Engineer: The target, a bacterial carrier domain-containing protein, is MTTEQAHSPRAISVDEALAWVAEMFEEPRENVQAATPRDEIPAWDSLGQLVLMAQLDERFGIRLTEAELPGLKSVQDILDVLQRHDRLTDGSLRTSA

The starting binder, a nanobody, is QVQLQESGGGLVQAGGSLRLSCAASGRISGILAMGWFRQAPGKEREFVATVFPRSGQLVYADFVKGRFTLSRDNAKNMVYLQMNSLKPEDTAVYYCGALGLGSSSIRRSAGFYWGQGTQVTVSS

Predicted complex (target, then binder):
């Protein structure tokens, strides 16, 4: 079977994205799920937000607009950004998490 | 490693203006974000404004929106913070800060570089 690379060379799975979020914010992987709100991630303060933006730009080539910044209130919002930019290999799957 | 040098602080009357400058040198190709933070006595260092060099995107904290303008000179690896309509609550030490590529493995404990800071004092 001929399989191209996952949709984008920068694309990752949802599970890989959750692991990346956990590592970035220094949280145990099990504490980070799609529904996890920003308020439950202590490292996601103003400096952590800057790290997130820098990694979105550097790793994924994603530039958040000023309108999108206030909308980052949960891990799901990070996943939605990745999905909008075709950076999730399995992002079309809808899960109730 | 990255070295950051601030200048432009001082004493200014409420309603006045200052322009801060930050020069970056060293391994500057690895800078992912560069900008300004501030720290008032007894408070944690807080974000003011930053640029992401790859995209050119500028981001401002809500409390300074409309009063401060970040700009840069890529040829000289400089960022500037034009601060207008200054208020006494803007009094703080202003730090130039940079986030480097080496921070990707342990982001909060590595890869942030800080200048020595420049004092901004706004009198009423």
């Amino acid at each position: 079977m001929t399989t191209e690379q996952a949709h984008s060379p920068r694309a990752i799975s949802v599970d890989e994205a959750l692991a990346w979020v956990a590592e970035m914010f220094e949280e145990p992987r099990e504490n980070v799920q799609a529904a996890t709100p920003r308020d439950e991630i202590p490292a996601w303060d103003s400096l952590g937000q800057l790290v997130l933006m820098a990694q979105l730009d550097e790793r994924f080539g994603i530039r958040l607009t000023e309108a999108e910044l206030p909308g980052l209130k949960s891990v799901q919002d990070i996943l939605d950004v990745l999905q909008r930019h075709d950076r999730l290999t399995d992002g079309s799957l809808r899960t109730s998490a | 490693q990255v070295q950051l040098q601030e200048s432009g602080g001082g004493l200014v009357q409420a309603g006045g203006s200052l322009r801060l400058s930050c020069a970056a040198s060293g391994r500057i190709s690895g800078i992912l974000a560069m900008g300004w933070f501030r720290q008032a006595p007894g408070k944690e260092r807080e974000f003011v404004a930053t640029v992401f060099p790859r995209s050119g995107q500028l981001v401002y904290a809500d409390f300074v929106k409309g009063r401060f303008t970040l700009s840069r000179d890529n040829a000289k690896n400089m960022v500037y913070l034009q601060m207008n309509s200054l208020k006494p609550e803007d009094t703080a030490v202003y730090y130039c800060g940079a986030l480097g590529l080496g921070s990707s493995s342990i982001r909060r404990s590595a890869g942030f570089y800080w200048g020595q800071g420049t004092q901004v004092t706004v009198s009423s």

Where do they meet?

Analyst: Mainly along a target helix. Numbering each chain sequentially, without an antibody scheme, target Leu47, Leu50, Val51, Met53 and Ala54 form a nonpolar patch. The binder covers it with framework Phe37 and Phe47, CDR1 Leu32, CDR2 Thr50, Phe52 and Val59, and CDR3 Leu99 and Phe112. Around it lie target Glu23, Glu26, Asp45, Asp57, Glu58 and Arg63. Every structure and outcome we discuss is computed, not measured.

Engineer: Each round edits the parent, the best design so far. True or false: F52S/S105L boosts predicted affinity.

Analyst: False; predicted affinity goes down, and the parent stays. In the parent, Phe52 rests against target Leu50, Met53 and Ala54, while CDR3 Ser105 only grazes target Glu23. The variant has no reliable pose, so its contacts are unknown. Replacing a central aromatic ring with a small polar group is the likelier cause.

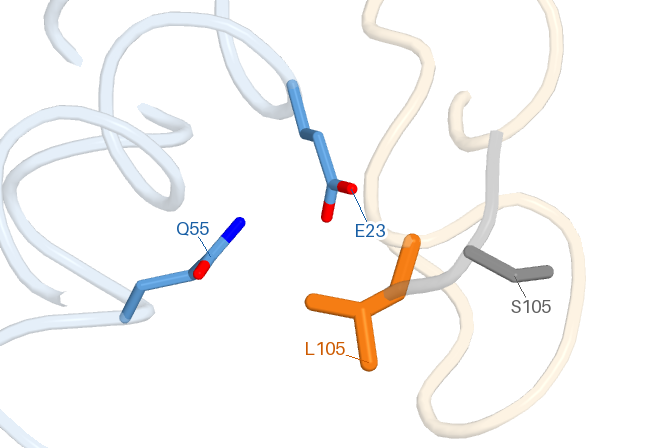
S105L near target Glu23 and Gln55, with the old side chain gray, the new one orange and target residues blue. Each close-up shows one of several predicted models, with close polar atoms joined by dashes; the text counts only contacts that most of the models share.

Engineer: Identify the impact of L99F/L101F/S104D, all in CDR3.

Analyst: Predicted binding strength is about the same, so the edits are dropped. Phe99 keeps leucine's contact with target Val51 and adds Ala54, but Phe101 gives up leucine's contact with target Glu58. Position 104 makes no lasting contact either way. Gains and losses may cancel.

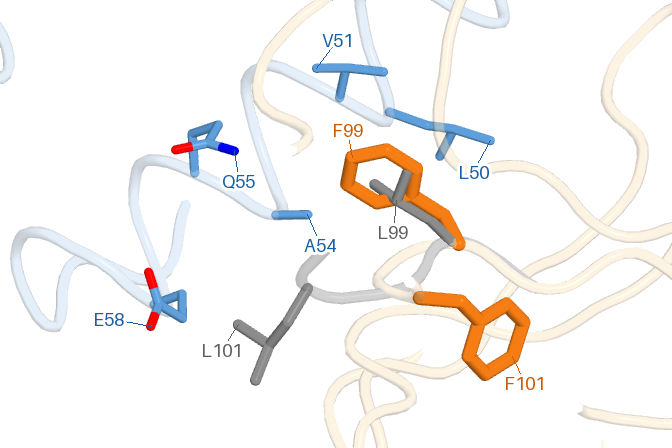
L99F/L101F with target Val51, Ala54 and Glu58.

Engineer: Predict which way S55N/L101R shifts affinity.

Analyst: Upward; predicted affinity rises, and this becomes the parent. In CDR2, Asn55 keeps serine's contact with target Arg63 and adds a backbone hydrogen bond to it. Arg101 forms a salt bridge with target Glu58, which leucine merely leaned on, and binder Arg54 gains one with target Asp57. Positive charge plausibly suits this acidic edge, though either edit could be responsible.

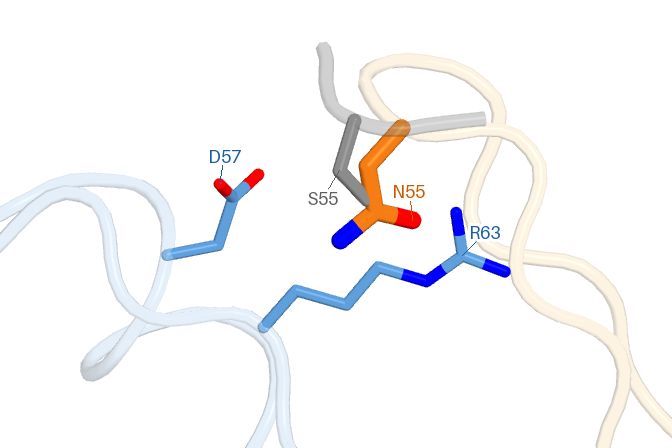
S55N with target Asp57 and Arg63.

Engineer: Does binding get worse or better with L32G/S104P/R107S?

Analyst: Worse, by prediction, so we keep the parent. Gly32 loses leucine's packing on target Ala54. In CDR3, Ser107 trades arginine's salt bridge with target Glu26 for a backbone hydrogen bond, and Pro104 gains a backbone bond to target Gln55. Binder Arg108 also stops packing against target Asp45 and Leu47. The new backbone bonds apparently cannot repay the lost side-chain contacts.

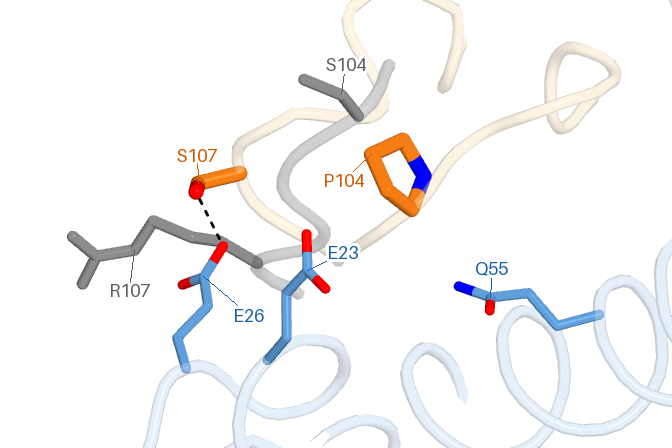
S104P/R107S with target Glu23, Glu26 and Gln55.

Engineer: Say whether V59N/R108Y/F112L hurts or helps.

Analyst: It hurts predicted binding badly and is discarded. Val59 lies against target Met53 and Leu69, whereas polar Asn59 meets Leu50. In CDR3, Tyr108 packs on target Leu47, Gly48 and Val51 but cannot replace arginine's salt bridge to Asp45. Leu112 hardly reaches target Leu47, where phenylalanine covers both it and Val51. Any of these losses could matter.

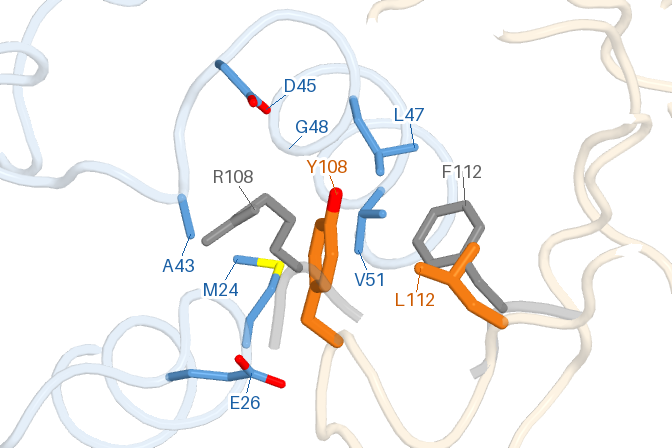
R108Y/F112L with target Asp45, Leu47, Gly48 and Val51, the old binder laid onto the new pose.

Engineer: True or false: G56S/L99W/F112G raises affinity.

Analyst: False; predicted affinity falls steeply, and the parent holds. The variant finds no dependable pose. In the parent, CDR2 Gly56 just brushes target Arg63, Leu99 touches Val51, and Phe112 covers Leu47 and Val51. Glycine at 112 probably leaves a hole over the patch, and tryptophan at 99 may crowd it.

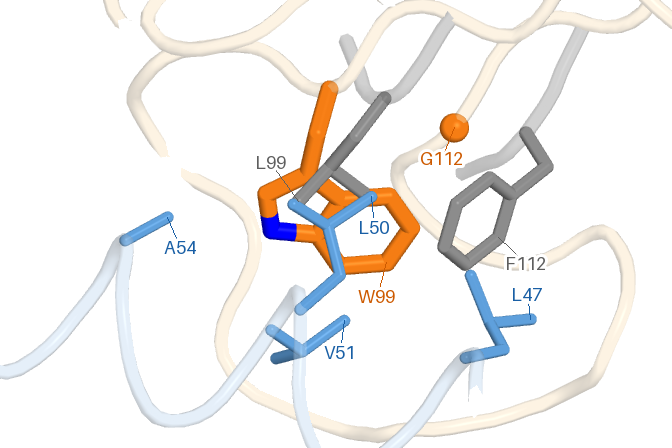
L99W/F112G with target Leu47, Leu50, Val51 and Ala54.

Engineer: What is the impact of Q57Y/F112I?

Analyst: Predicted binding strength decreases sharply, so neither edit is kept. In CDR2, Tyr57 still lies against target Arg63 but lacks glutamine's hydrogen bond to the Leu64 backbone, and binder Asn55 loses its bond to Arg63. Ile112 retains target Leu47 but not Val51. A branched aliphatic side chain seems to span less of the patch than a ring.

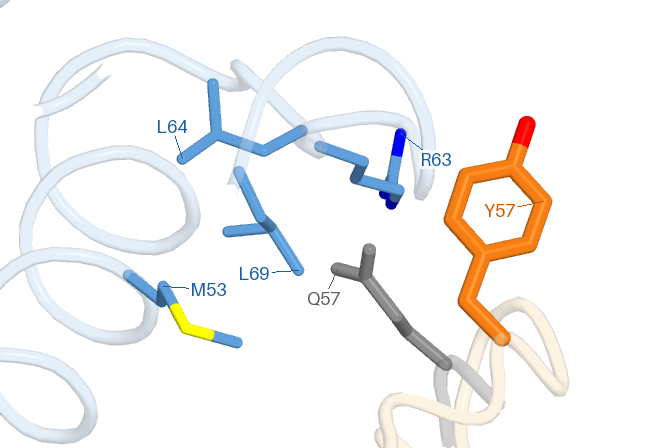
Q57Y with target Met53, Arg63, Leu64 and Leu69.

Engineer: In which direction does R54I/S104G move affinity?

Analyst: Downward in the predictions, leaving the parent in place. Arg54 forms a salt bridge with target Asp57, despite sitting near the like charge of target Arg10, while Ile54 makes no stable contact. Neither serine nor glycine at 104 engages the target, so the lost charge pair is the likelier explanation.

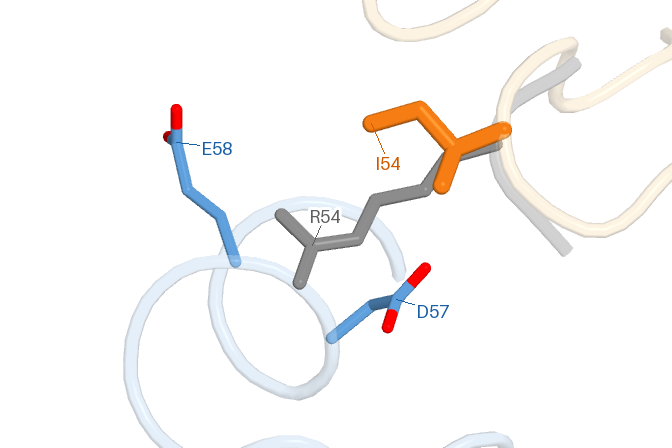
R54I with target Asp57 and Glu58.

Engineer: Is binding worse or better with R101K/R108K?

Analyst: It is predicted to be worse, and both arginines stay. The salt bridges to target Glu58 and Asp45 disappear: Lys101 only skims Glu58, and Lys108 has no consistent partner. Charge alone seems insufficient, perhaps because arginine reaches farther and its flat guanidinium group offers more hydrogen bonds.

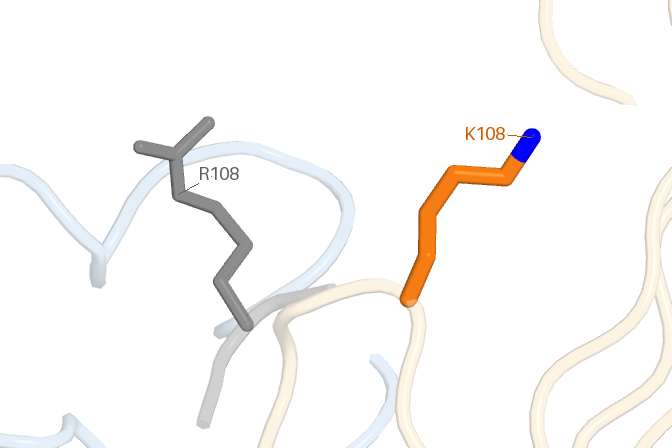
R108K, the old binder laid onto the new pose, with no target residue close enough to draw.

Engineer: Does I28T/F112W hurt or help?

Analyst: It helps predicted binding and becomes the parent. Trp112 keeps phenylalanine's contacts with target Leu47 and Val51 and extends to Leu50, although binder Leu32 slips off target Ala54. CDR1 position 28 stays clear of the target as either residue. The larger ring is the probable source of the gain, though it is not tested alone.

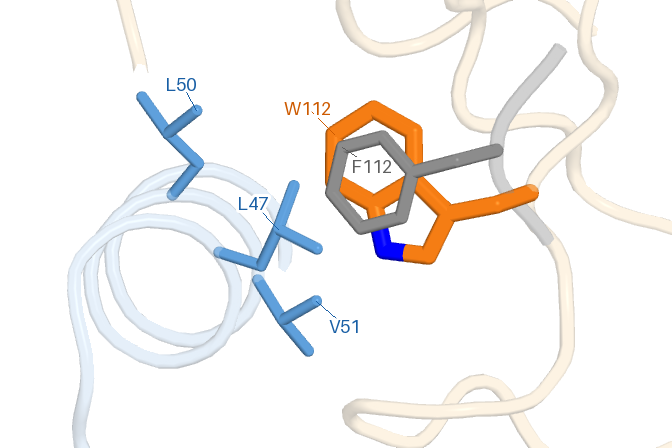
F112W with target Leu47, Leu50 and Val51.

Engineer: True or false: N55R/R108S improves affinity.

Analyst: False; computed affinity drops, and the parent remains. Arg55 gains a salt bridge with target Asp57 but loses asparagine's backbone bond to Arg63. In this parent, Arg108 pairs with target Asp45, lies along Ala43, Leu47 and Gly48, and bonds backbone to backbone with Met24. Ser108 merely grazes target Glu26. The new bridge apparently cannot offset all that.

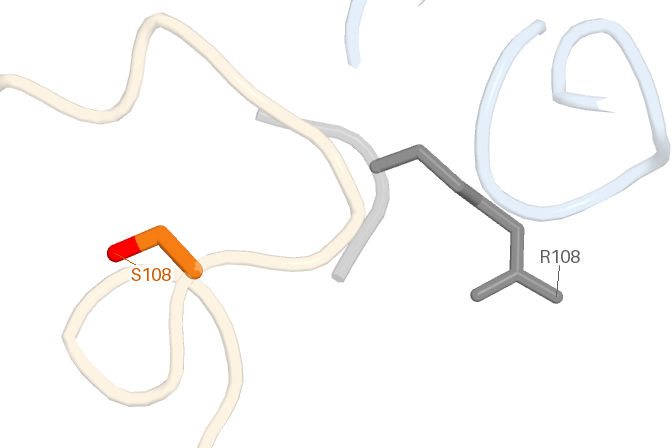
R108S, the old binder laid onto the new pose, with no target residue near enough to draw.

Engineer: Identify the impact of L99V/R107A.

Analyst: Modelled binding strength decreases, so we set it aside. Val99 still touches target Val51. Ala107 meets target Phe25 in place of arginine's contacts with Glu23 and Glu26, and binder Ile106 and Arg108 lose backbone bonds to target Gln55 and Met24. Shortening these side chains may unsettle how CDR3 sits.

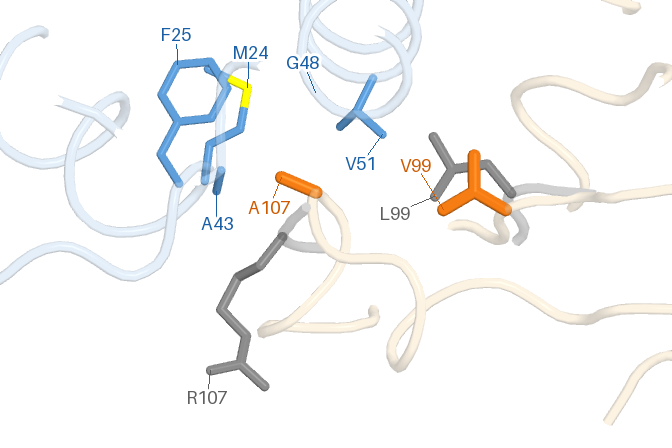
L99V/R107A with target Met24, Phe25 and Val51, the old binder laid onto the new pose.

Engineer: Predict the direction for L32K/F52W/L99P.

Analyst: Downward; expected affinity plunges, and the parent is retained. No trustworthy pose emerges. In the parent, Leu32 touches target Glu58, Phe52 covers Leu50, Met53 and Ala54, and Leu99 meets Val51. Tryptophan might overfill position 52, proline might distort the base of CDR3, and lysine puts charge beside the patch, but these cannot be separated.

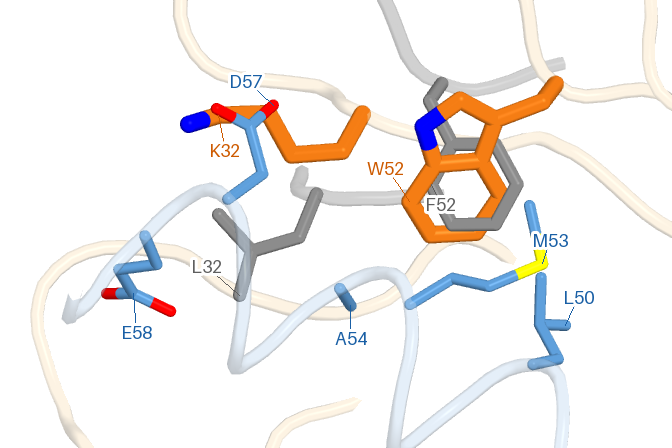
L32K/F52W with target Leu50, Met53, Ala54 and Glu58.

Engineer: Does binding get worse or better with L32F/R108G?

Analyst: Much worse, the predictions say, so both edits go. Phe32 keeps the contact with target Glu58 and adds Ala54. Gly108, however, loses arginine's Asp45 bridge, its packing and the Met24 backbone bond, and only brushes target Glu26. Binder Arg54 and Ile106 lose hydrogen bonds too, suggesting that removing Arg108 may loosen the wider interface.

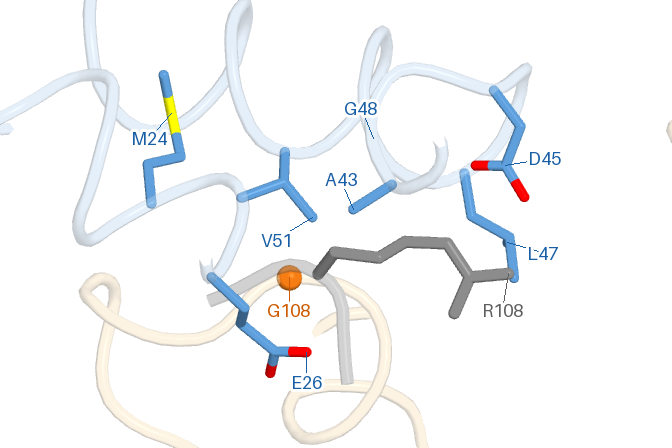
R108G with target Met24, Glu26, Asp45 and Leu47.

Engineer: Say whether R54S/L99A hurts or helps.

Analyst: It hurts predicted binding severely, and the parent stands. Here the parent's Arg54 bonds to the backbone of target Asp57 and pairs with Glu58, while Leu99 sits against Val51. The variant's pose is too uncertain to read, but serine and alanine are probably too short for those jobs.

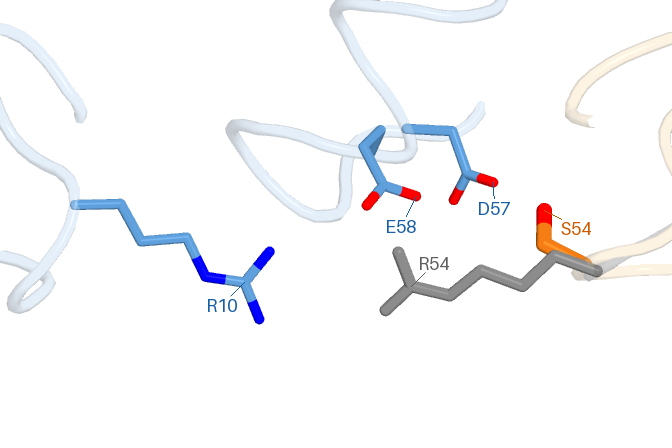
R54S with target Arg10, Asp57 and Glu58, the variant laid onto the earlier design's pose.

Engineer: True or false: R108W/W112L boosts affinity.

Analyst: False; predicted affinity goes down, and neither edit carries forward. Trp108 scarcely touches target Glu26 and reproduces none of arginine's contacts, so bulk seems no substitute. Leu112 holds target Leu47 but loses Leu50 and Val51. Binder Ser109 also loses its backbone bond to target Glu26.

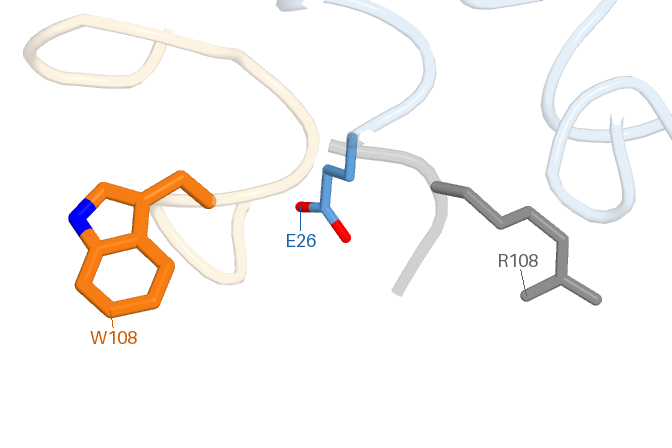
R108W with target Glu26, the old binder laid onto the new pose.

Engineer: What is the impact of L32A/G102L/G111E?

Analyst: Predicted binding strength increases, making this the parent. In CDR3, Leu102 packs against target Ala54, Gln55 and Glu58, where glycine has no lasting contact. Ala32 gives up Glu58 and only grazes Ala54, possibly making room for that leucine. Position 111 engages nothing either way. Binder Arg101 loses its bridge to target Glu58, so the new packing may outweigh it, though no edit is isolated.

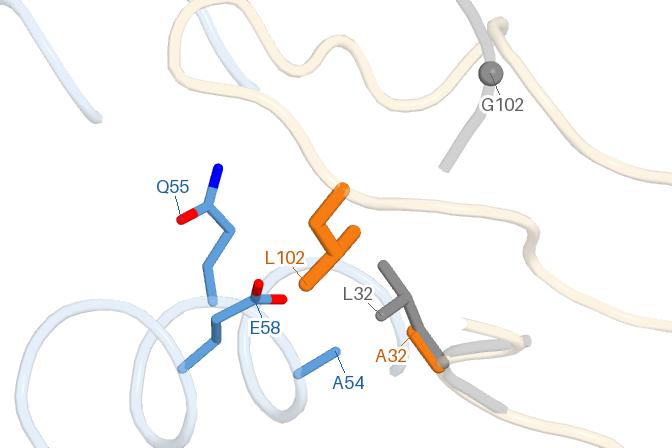
L32A/G102L with target Ala54, Gln55 and Glu58, the old binder laid onto the new pose.

Engineer: Which design is best overall?

Analyst: That one, carrying I28T/L32A/S55N/L101R/G102L/G111E/F112W. It is predicted to bind far better than the start, with a confidently modelled interface. Its sequence is QVQLQESGGGLVQAGGSLRLSCAASGRTSGIAAMGWFRQAPGKEREFVATVFPRNGQLVYADFVKGRFTLSRDNAKNMVYLQMNSLKPEDTAVYYCGALGRLSSSIRRSAEWYWGQGTQVTVSS

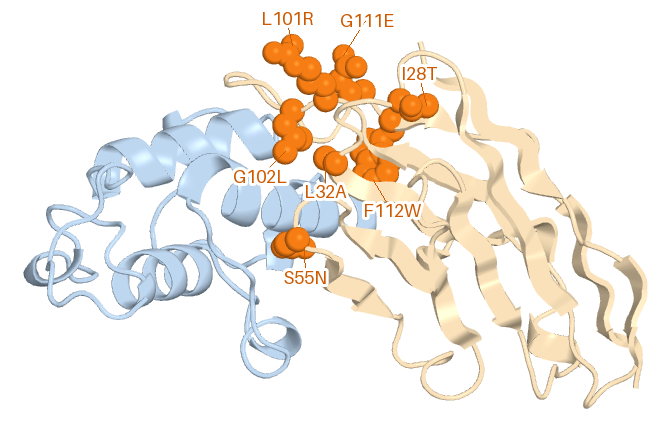
The final complex, target pale blue and binder pale orange, with side chains that differ from the start as orange spheres.

Engineer: What does this target want from a binder?

Analyst: The predictions favor broad nonpolar cover of its helix. Binder Trp112 spans target Leu47, Leu50 and Val51, and Phe52 spans Leu50, Met53 and Ala54. Binder Phe37, Phe47, Thr50, Val59, Leu99 and Trp114 surround them, and Leu102, paired with a small residue at 32, extends the cover to target Glu58.

At the edges they favor binder Arg54 against target Asp57, Arg108 against Asp45 and Arg107 beside Glu26. Binder Asn55 and Gln57 supply hydrogen bonds around target Asp57, Arg63 and Leu64. The bridge from binder Arg101 appears dispensable once Leu102 is present.

Since edits always come in groups, the cautions are inferences. The predictions disfavor replacing Arg54 or Arg108, even with lysine at 108, putting a nonaromatic residue at 112, or swapping Phe52 for serine or tryptophan. At 99, phenylalanine appears tolerated, but smaller residues, proline and tryptophan are best avoided.